# Substitutions in a nanobody against a Microcella CinA family protein

Target, a CinA family protein from Microcella (possibly a single domain): MRSELGADTRGVDDIASEIADRVLALGVRVCTAESLTTGRIAAALGKAREASTWFAGGVVAYTDEAKFSALGVPRGPVVSEHCAEQMARGAAELLQAEVSVAVTGAAGPEGAEGHPAGTVMLAVHGPDGAEVCTVQFAGEPADVVEQTIRVALVSVLACLERLAARTGAAQ

Starting nanobody, numbered sequentially along its chain: QVQLVESGGGLVQAGGSLRLSCAASGFTFIPYLAYWYRQAPGKEREWVAAIIWIFGSTEYADSVKGRFTISRDNAKNTVYLQMNSLKPEDTAVYYCYVRALGDYWGQGTQVTVSA

In silico complex, binder last:
């Protein structure tokens, strides 16, 4: 169901449009590995222009076992920076993309693995290296998910702009 | 309203140091990239350093690598450029540039390095 917060999706669409511009200029493919966001990062990317030429797809690995079996994440804690990093790498390998973004965490209302609700690990895998961080979001589980989607997209965009600068594709 | 205010420029002798600051205010979105650019008289504006806000990862132009350091302070919404071992060719107006669902430029701060 769409809410009166449709303006938030417009912000997401604007970020995805800038991502499309960068990947078309760079000639790279992007993919996603999602847990708590349930494919909504992929949905935002798939709506962007010419996505069929650069968006390789995504994996929704909602359960621990899905992370281990589908993405090759080593068995162990899944609310961790290591897990997010391995999810991004696994998806990039599986889907044959140069750039990958992964998110895992505890949306709530309960915490997970000793982390409070709102804790999200975010990773971006790319040809110029990997980035990983932990972010604490406020609000209800739906708010945590919405914030995660936005931050993941801007993180991809930032990493693409860095890649463009290194390859001389930036103008 | 969004404002970027640079400070810390001035006149310095070659080999000296300066620290530039860029204080950001009025943003309703999290900044995701910050840059320092510079423009010498009669030349094109060129980037100097960049930082990815969320990760803290940095990148530098070859001409300043090892001499300049970009950093940020999340609590103060401020980006810094520490400039060491300054050379006369570093003389320029230095601009802060921030990405946050838009392009935001500061007014610039003059750095002059005398021989």
């Amino acid at each position: 169901m769409r809410s009166e917060l449709g303006a938030d999706t417009r912000g997401v669409d604007d970020i995805a449009s800038e991502i499309a511009d960068r990947v078309l200029a760079l000639g790279v493919r992007v993919c996603t590995a999602e847990s708590l966001t349930t494919g909504r990062i992929a949905a935002a990317l798939g709506k962007a222009r010419e996505a069929s030429t650069w968006f390789a797809g995504g994996v929704v690995a909602y359960t621990d076992e899905a992370k281990f079996s589908a993405l090759g994440v080593p068995r162990g804690p899944v609310v961790s920076e290591h897990c997010a990093e391995q999810m991004a790498r696994g998806a990039a390998e599986l889907l044959q993309a140069e750039v990958s973004v992964a998110v895992t965490g505890a949306a709530g209302p309960e915490g997970a693995e000793g982390h409070p609700a709102g804790t999200v690990m975010l990773a971006v895998h790319g040809p110029d290296g990997a980035e990983v961080c932990t972010v604490q979001f406020a609000g209800e589980p739906a708010d945590v998910v919405e914030q995660t989607i936005r931050v993941a997209l801007v993180s991809v965009l930032a990493c693409l702009e860095r890649l463009a600068a290194r390859t001389g594709a930036a103008q | 309203q969004v404002q970027l205010v640079e400070s810390g420029g001035g006149l310095v002798q070659a080999g000296g140091s300066l620290r530039l600051s860029c204080a950001a205010s009025g943003f309703t979105f999290i900044p995701y990239l910050a840059y320092w650019y510079r423009q010498a008289p009669g030349k094109e504006r060129e980037w100097v350093a960049a930082i990815i806000w969320i990760f803290g990862s940095t990148e530098y132009a070859d001409s300043v690598k090892g001499r300049f350091t970009i950093s940020r302070d999340n609590a103060k919404n401020t980006v810094y450029l520490q400039m060491n071992s300054l050379k006369p060719e570093d003389t320029a107006v230095y601009y802060c540039y921030v990405r946050a669902l838009g392009d935001y430029w500061g007014q610039g701060t003059q750095v002059t390095v005398s021989a």

Every structure and binding outcome here is a computed prediction, not a measurement.

Mutant 1. According to the structural model, I52L/E59D increases binding to the target. Both positions lie in the binder's CDR2. L52 keeps isoleucine's contacts with target A158 and R162 but trades C159 for E131. The shorter D59 retains the salt bridge to target R166 without packing against it. The pose shifts, bringing binder F29 onto target I15 and V154, and binder Y32 onto target A158. This added hydrophobic contact may explain the gain, and the pair becomes the current lead.

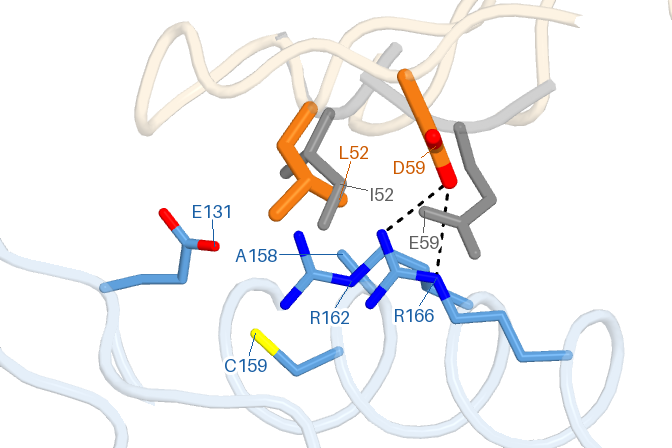
I52L/E59D beside target E131, A158, C159, R162 and R166, with old side chains gray, new ones orange and target residues blue. Each close-up shows one of several predicted models, with close polar atoms joined by dashes; a bond that most other predictions lack is treated as absent in the text.

Mutant 2. With I54L/L101F, predicted affinity goes down. In CDR2, I54 rests on target helix residues V151 and S155, whereas L54 reaches only C133 on a strand. In CDR3, F101 exchanges target E18 for D8, R10, I15 and V154, adding a backbone hydrogen bond to R10. Binder F29 loses target I15, and binder F55 loses target V124. These losses seem to outweigh the new contacts, and neither substitution is kept.

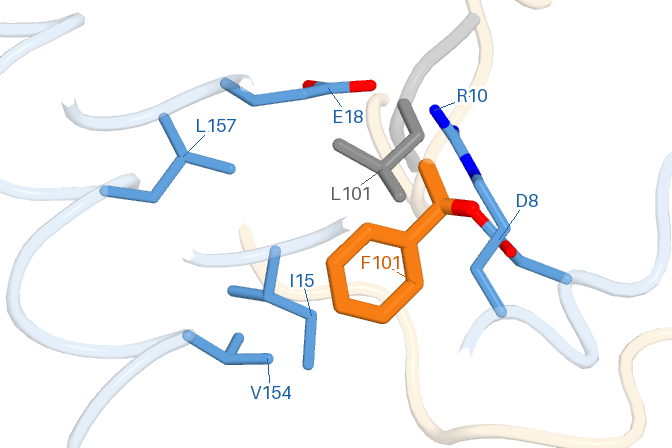
L101F with target D8, R10, I15, E18, V154 and L157.

Mutant 3. T28S/Y32W/I54L, when placed in the current lead, shifts predicted binding unfavorably. CDR1 position 28 has no stable contact either way. Nearby Y32 lies along target V154, L157, A158 and E161 and hydrogen-bonds to E161, but the bulkier W32 keeps only V154. L54 again leaves the target helix for C133. Either loss could matter, and the current lead stands.

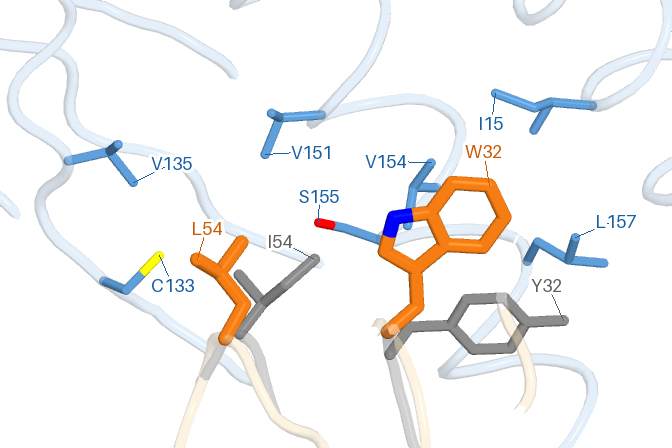
Y32W and I54L with target I15, C133, V151, V154, S155 and L157.

Mutant 4. For the binder carrying L52R/F55Y/S57N, modelled association is strongly disfavored relative to the current lead. No reliable pose emerges, so only the old CDR2 contacts can guide us. F55 nestles among target L122, V124, E131, V132, C133 and S155, where an added hydroxyl may not fit. Arginine at 52 would bring positive charge near target R162, and asparagine could disturb the hydrogen bond from S57 to target E131. All three are dropped.

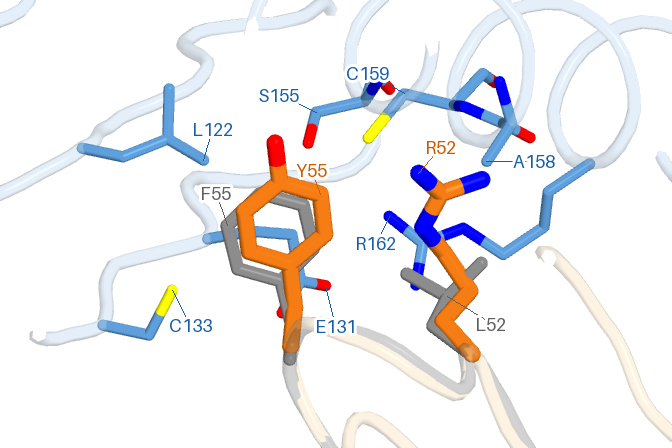
F55Y and L52R laid onto the earlier pose, near target L122, E131, C133, S155 and R162.

Mutant 5. Y35N/L52I/L101F is a predicted gain for binding. In CDR1, Y35 has no stable contact and N35 only grazes target A165. The restored I52 regains target C159 in place of E131, while F101 moves from target E18 to R10 and I15. The pose shifts: binder W47 gains target A165 and R166, and binder A50 gains target R162, although binder F29 and I54 give up hydrophobic contacts. No single substitution can take the credit, and all three enter the current lead.

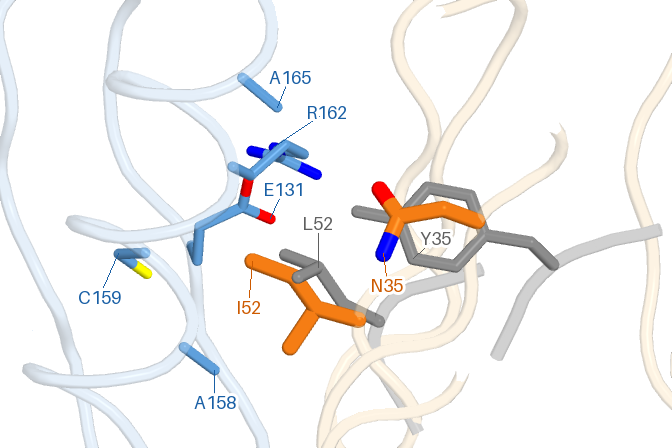
L52I and Y35N with target E131, A158, C159, R162 and A165.

Mutant 6. In the structural model, S57W/A100K sharply decreases binding. The mutant has no dependable pose. S57 in the current lead hydrogen-bonds to target E131 and R162, and tryptophan is probably too large for that polar niche. A100 in CDR3 has no stable contact, though an effect of lysine there cannot be excluded. The pair is discarded.

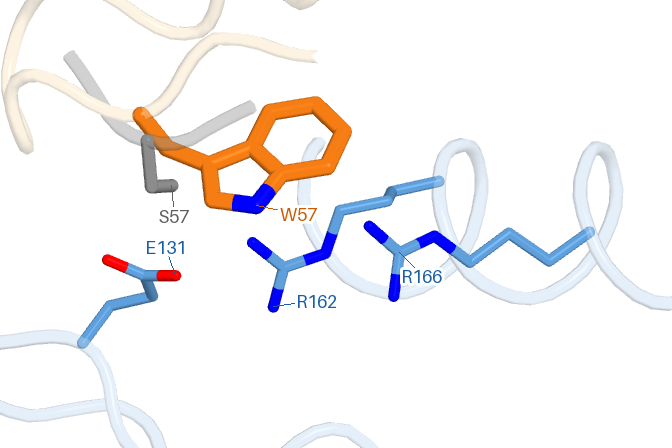
S57W with target E131, R162 and R166.

Mutant 7. With Y32F/R99L, predicted affinity goes up. F32 keeps target V154 and L157 and swaps A158 for L5, a hydrophobic setting suited to a plain aromatic ring. In CDR3, R99 forms salt bridges with target E18 and E161 but sits near the like-charged R22, whereas L99 simply packs against L157 and E161. Binder L33, I54 and Y97 gain contacts with target A158, V151 and E161, respectively, while a few interactions with R162 and R166 disappear. Nonpolar packing appears to be worth more here than the salt bridges, and the pair is carried forward as the current lead.

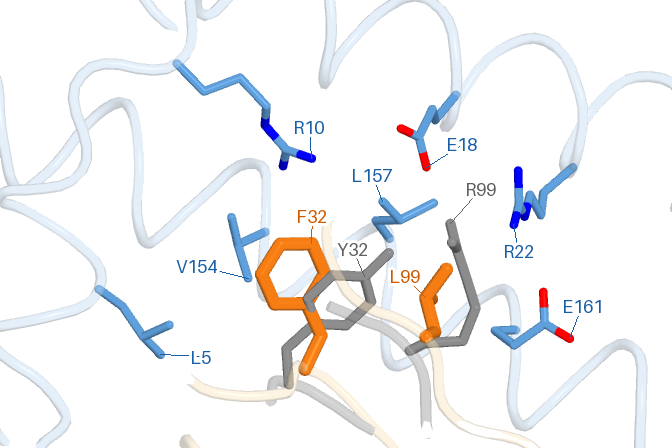
Y32F and R99L with target L5, E18, R22, V154, L157 and E161.

Mutant 8. Placing F55Y/Y97N in the current lead shifts predicted binding far in the unfavorable direction. The model cannot settle on a pose. Tyrosine again puts a hydroxyl into the largely nonpolar pocket around F55, which now includes target C159. Y97 packs against target E161 and hydrogen-bonds to it, and asparagine may be too short to do either. Neither is adopted.

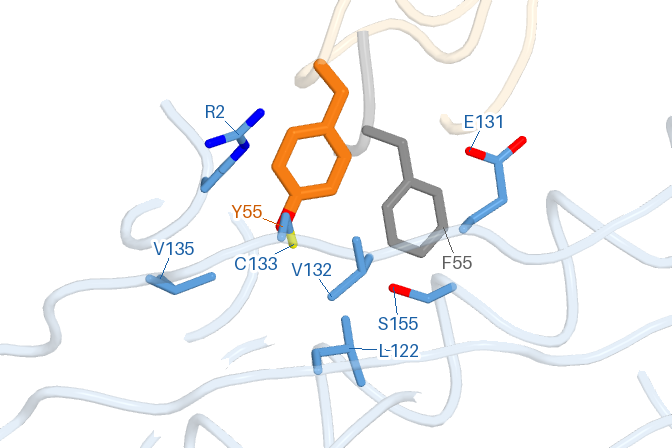
F55Y laid onto the earlier pose, near target L122, E131, V132, C133 and S155.

Mutant 9. For the binder carrying I54P/F101V, predicted association falls well below that of the current lead. I54 now touches target R2, L5, C133, V151 and S155, with a backbone hydrogen bond to R2. Proline, which has no backbone NH and constrains the loop, keeps only C133. V101 loses target D8 and R10 and merely brushes R150. Both positions shed contacts, so the cost may be shared, and the mutant is set aside.

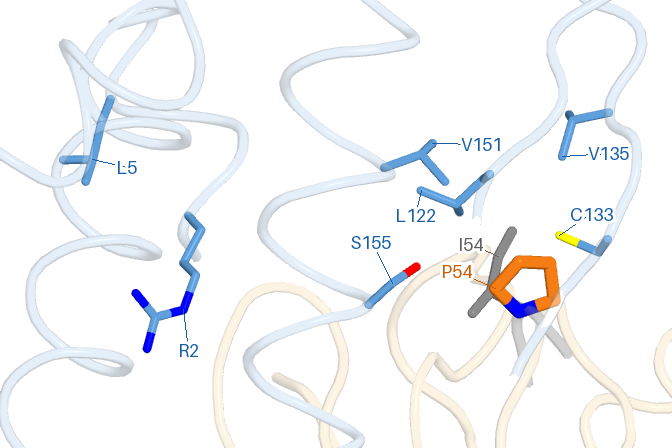
I54P with target R2, L5, C133, V151 and S155.

Mutant 10. S57Y/L99E is a large predicted loss for binding. No trustworthy pose is found. Like tryptophan, tyrosine probably crowds the space where S57 bonds to target E131 and R162. Glutamate at 99 would put a negative charge against target L157 and the already negative E161. The current lead is retained.

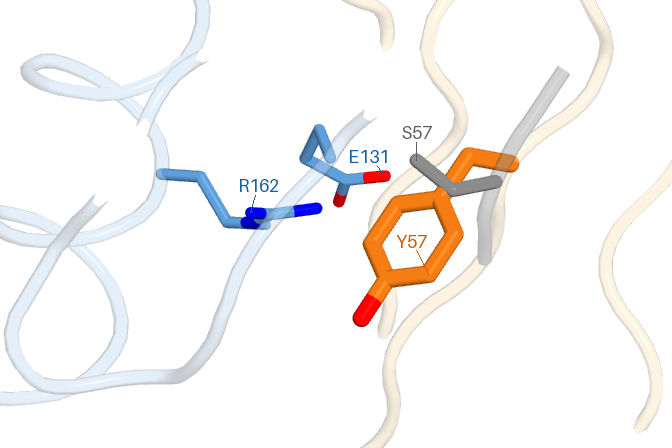
S57Y laid onto the earlier pose, beside target E131 and R162.

Mutant 11. The structural model has I52T/F55N/L99N greatly decreasing binding. Three hydrophobic side chains become smaller and polar, and the pose is left uncertain. The likely cost is lost packing: I52 against target A158, C159 and R162, F55 in its pocket, and L99 against target L157 and E161. None is kept.

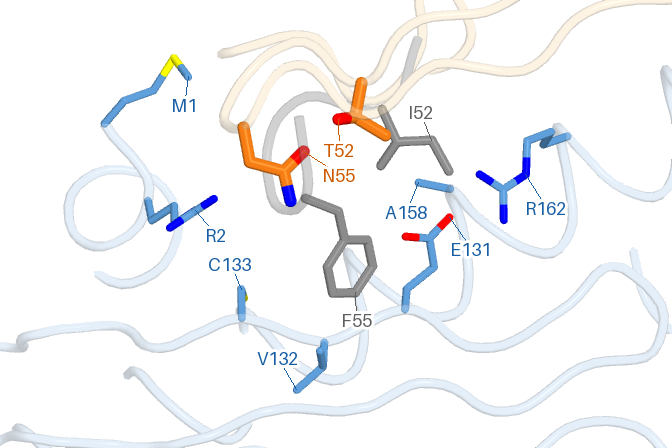
F55N and I52T laid onto the earlier pose, near target E131, V132, C133, A158 and R162.

Mutant 12. With F32V/I52V/D59E, predicted affinity drops steeply. V32 holds only target V154, and V52 only target R162. E59 forms salt bridges with both target R162 and R166, but the pose shifts and binder W47, A50 and I54 each lose a contact. An extra salt bridge apparently cannot make up for smaller hydrophobic side chains, and the current lead stays.

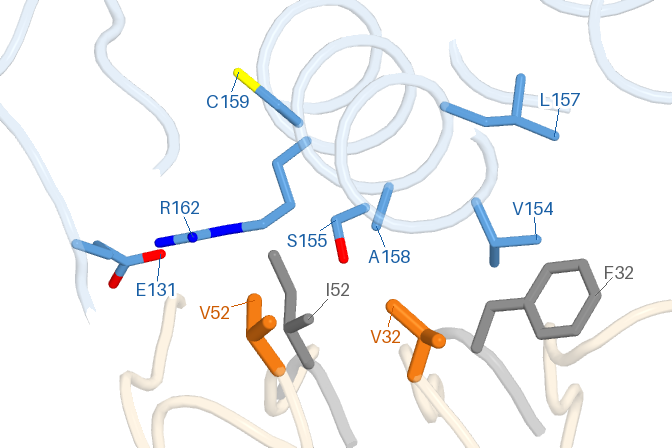
F32V and I52V with target V154, L157, A158, C159 and R162.

Mutant 13. I54L/D59E, introduced into the current lead, shifts modelled binding very unfavorably. E59 preserves aspartate's contacts, including the salt bridge to target R166, although neighboring binder Y60 loses its backbone hydrogen bond to that arginine. L54 once more keeps only target C133, giving up R2, L5, V151 and S155. This recurring pattern suggests that isoleucine's branching matters, since leucine is just as large and hydrophobic. Both are dropped.

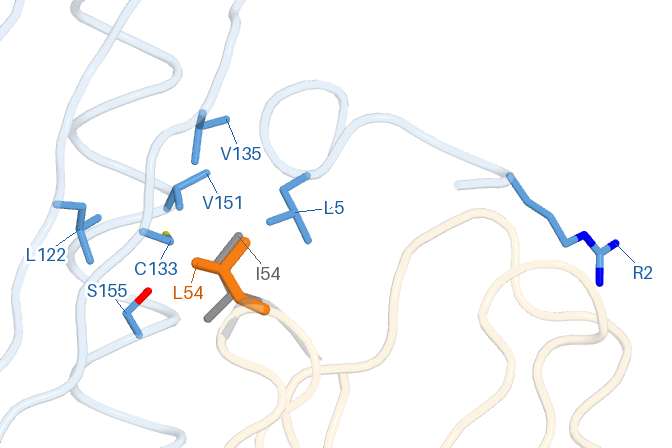
I54L with target R2, L5, C133, V151 and S155.

Mutant 14. For the binder carrying F55D/D59E, association is predicted to be much less favorable than for the current lead. The model gives no reliable pose. Aspartate at 55 would bury a charge in a largely nonpolar pocket beside the acidic target E131. That seems the likelier cause, since earlier designs with E59 still dock. The pair is not kept.

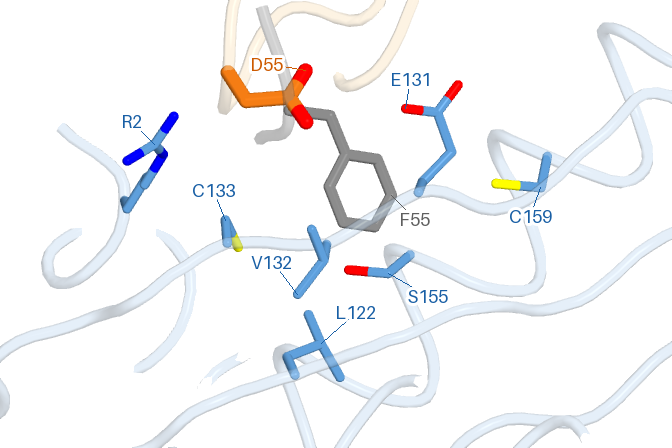
F55D laid onto the earlier pose, near target L122, E131, V132, C133 and C159.

Mutant 15. F55T/F101N is a major loss for predicted binding. Two aromatic rings give way to small polar groups, and no convincing pose results. Threonine probably leaves much of the F55 pocket empty, while asparagine offers less surface to target loop residues D8 and R10. The current lead is unchanged.

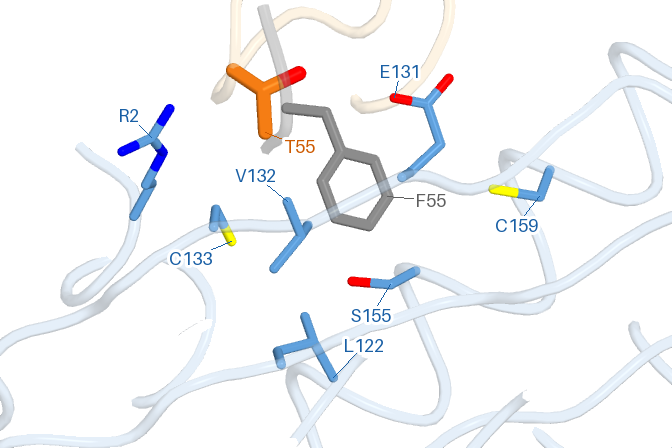
F55T laid onto the earlier pose, near target L122, E131, C133, S155 and C159.

Mutant 16. According to the model, I52T/F55I severely decreases binding. The pose is again unresolved. Isoleucine keeps position 55 hydrophobic, so the pocket may also need the ring's size and flat shape. However, T52 could separately weaken packing on target A158 and C159. Neither is carried forward.

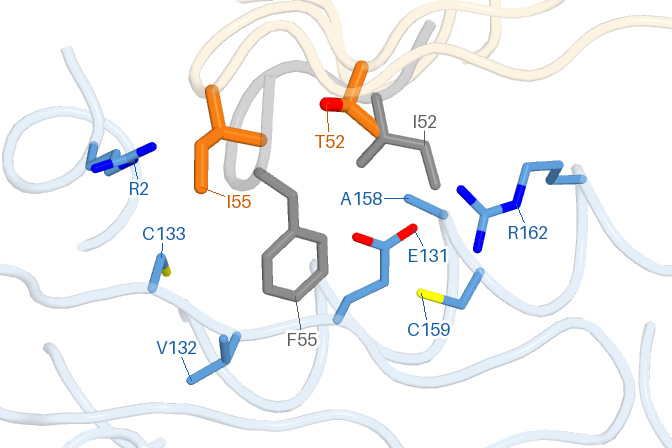
F55I and I52T laid onto the earlier pose, near target E131, C133, A158, C159 and R162.

Mutant 17. With F32I/D59I, predicted affinity falls a long way. No pose can be trusted. Isoleucine at 32 may fail to span target L5, V154 and L157 as phenylalanine does, and at 59 it removes the charge that pairs with target R166. The mutant is discarded.

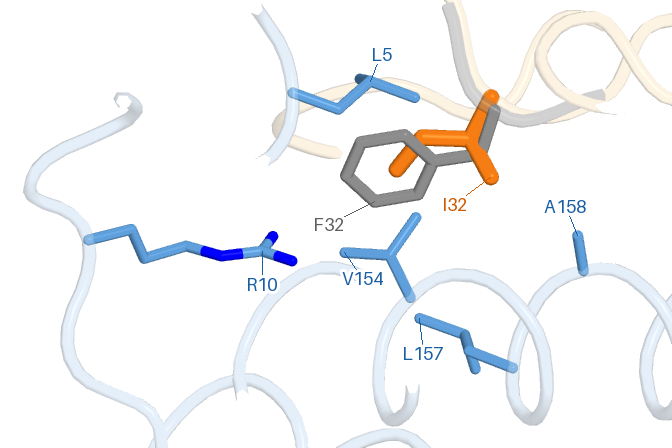
F32I laid onto the earlier pose, near target L5, V154, L157 and A158.

Mutant 18. Y97D/L99F, when placed in the current lead, shifts predicted binding heavily for the worse. F99 touches the same target residues as leucine, L157 and E161. D97 loses both the packing and the hydrogen bond to target E161, and may be repelled by it. Binder F32, L33 and I54 also lose target L157, A158 and V151, respectively. The larger F99 could contribute to that loosening, and neither substitution is kept.

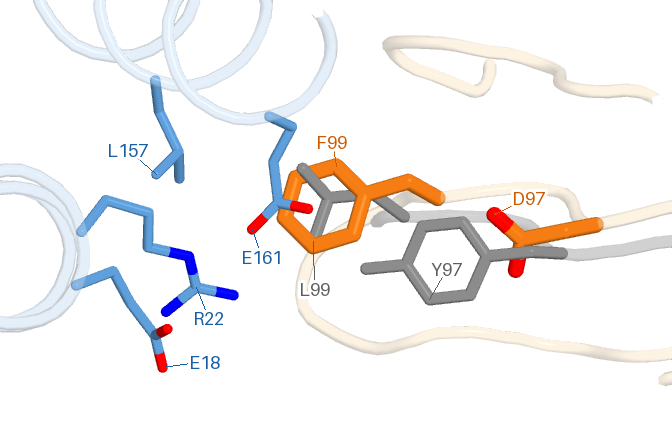
L99F and Y97D with target E18, R22, L157 and E161.

The best design is mutant 7, which differs from the start by Y32F/Y35N/E59D/R99L/L101F. It has a confidently modelled interface and is predicted to bind far better than the starting nanobody.

Final sequence: QVQLVESGGGLVQAGGSLRLSCAASGFTFIPFLANWYRQAPGKEREWVAAIIWIFGSTDYADSVKGRFTISRDNAKNTVYLQMNSLKPEDTAVYYCYVLAFGDYWGQGTQVTVSA

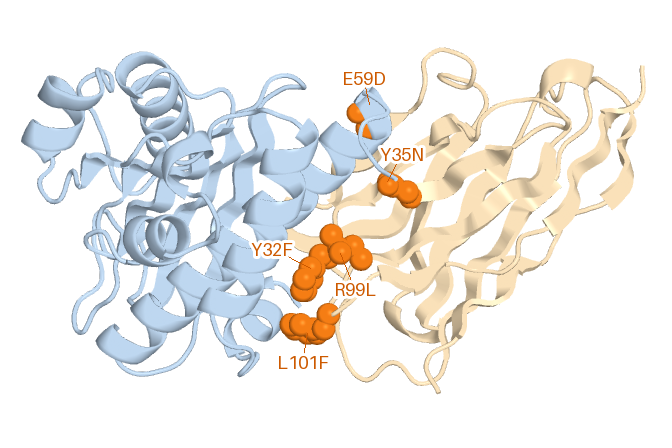
The whole final complex, with the target pale blue, the binder pale orange and side chains that differ from the start as orange spheres.

Because every mutant combines substitutions, what this target wants at each position remains an inference. The predictions favor a hydrophobic binder surface along the target helix from V151 to R166 and its neighboring strands. Binder F55 appears central, filling the pocket between them, and no mutant that replaces it keeps a reliable pose. They also favor isoleucine at binder position 54, isoleucine or leucine at 52, phenylalanine at 32 against target L5, V154 and L157, and leucine at 99 against target L157 and E161. Binder F101 adds contact with the target loop at D8 and R10.

Around this core, the predictions favor a few polar partners on the binder: a small serine at 57 for target E131 and R162, an acid at 59 (aspartate in the best design) for target R166, and tyrosine at 97 for target E161. They argue against bulky rings at 57, leucine or proline at 54, tryptophan or small aliphatic residues at 32, acids at 97 or 99, and smaller or more polar side chains at 52, 55 and 101.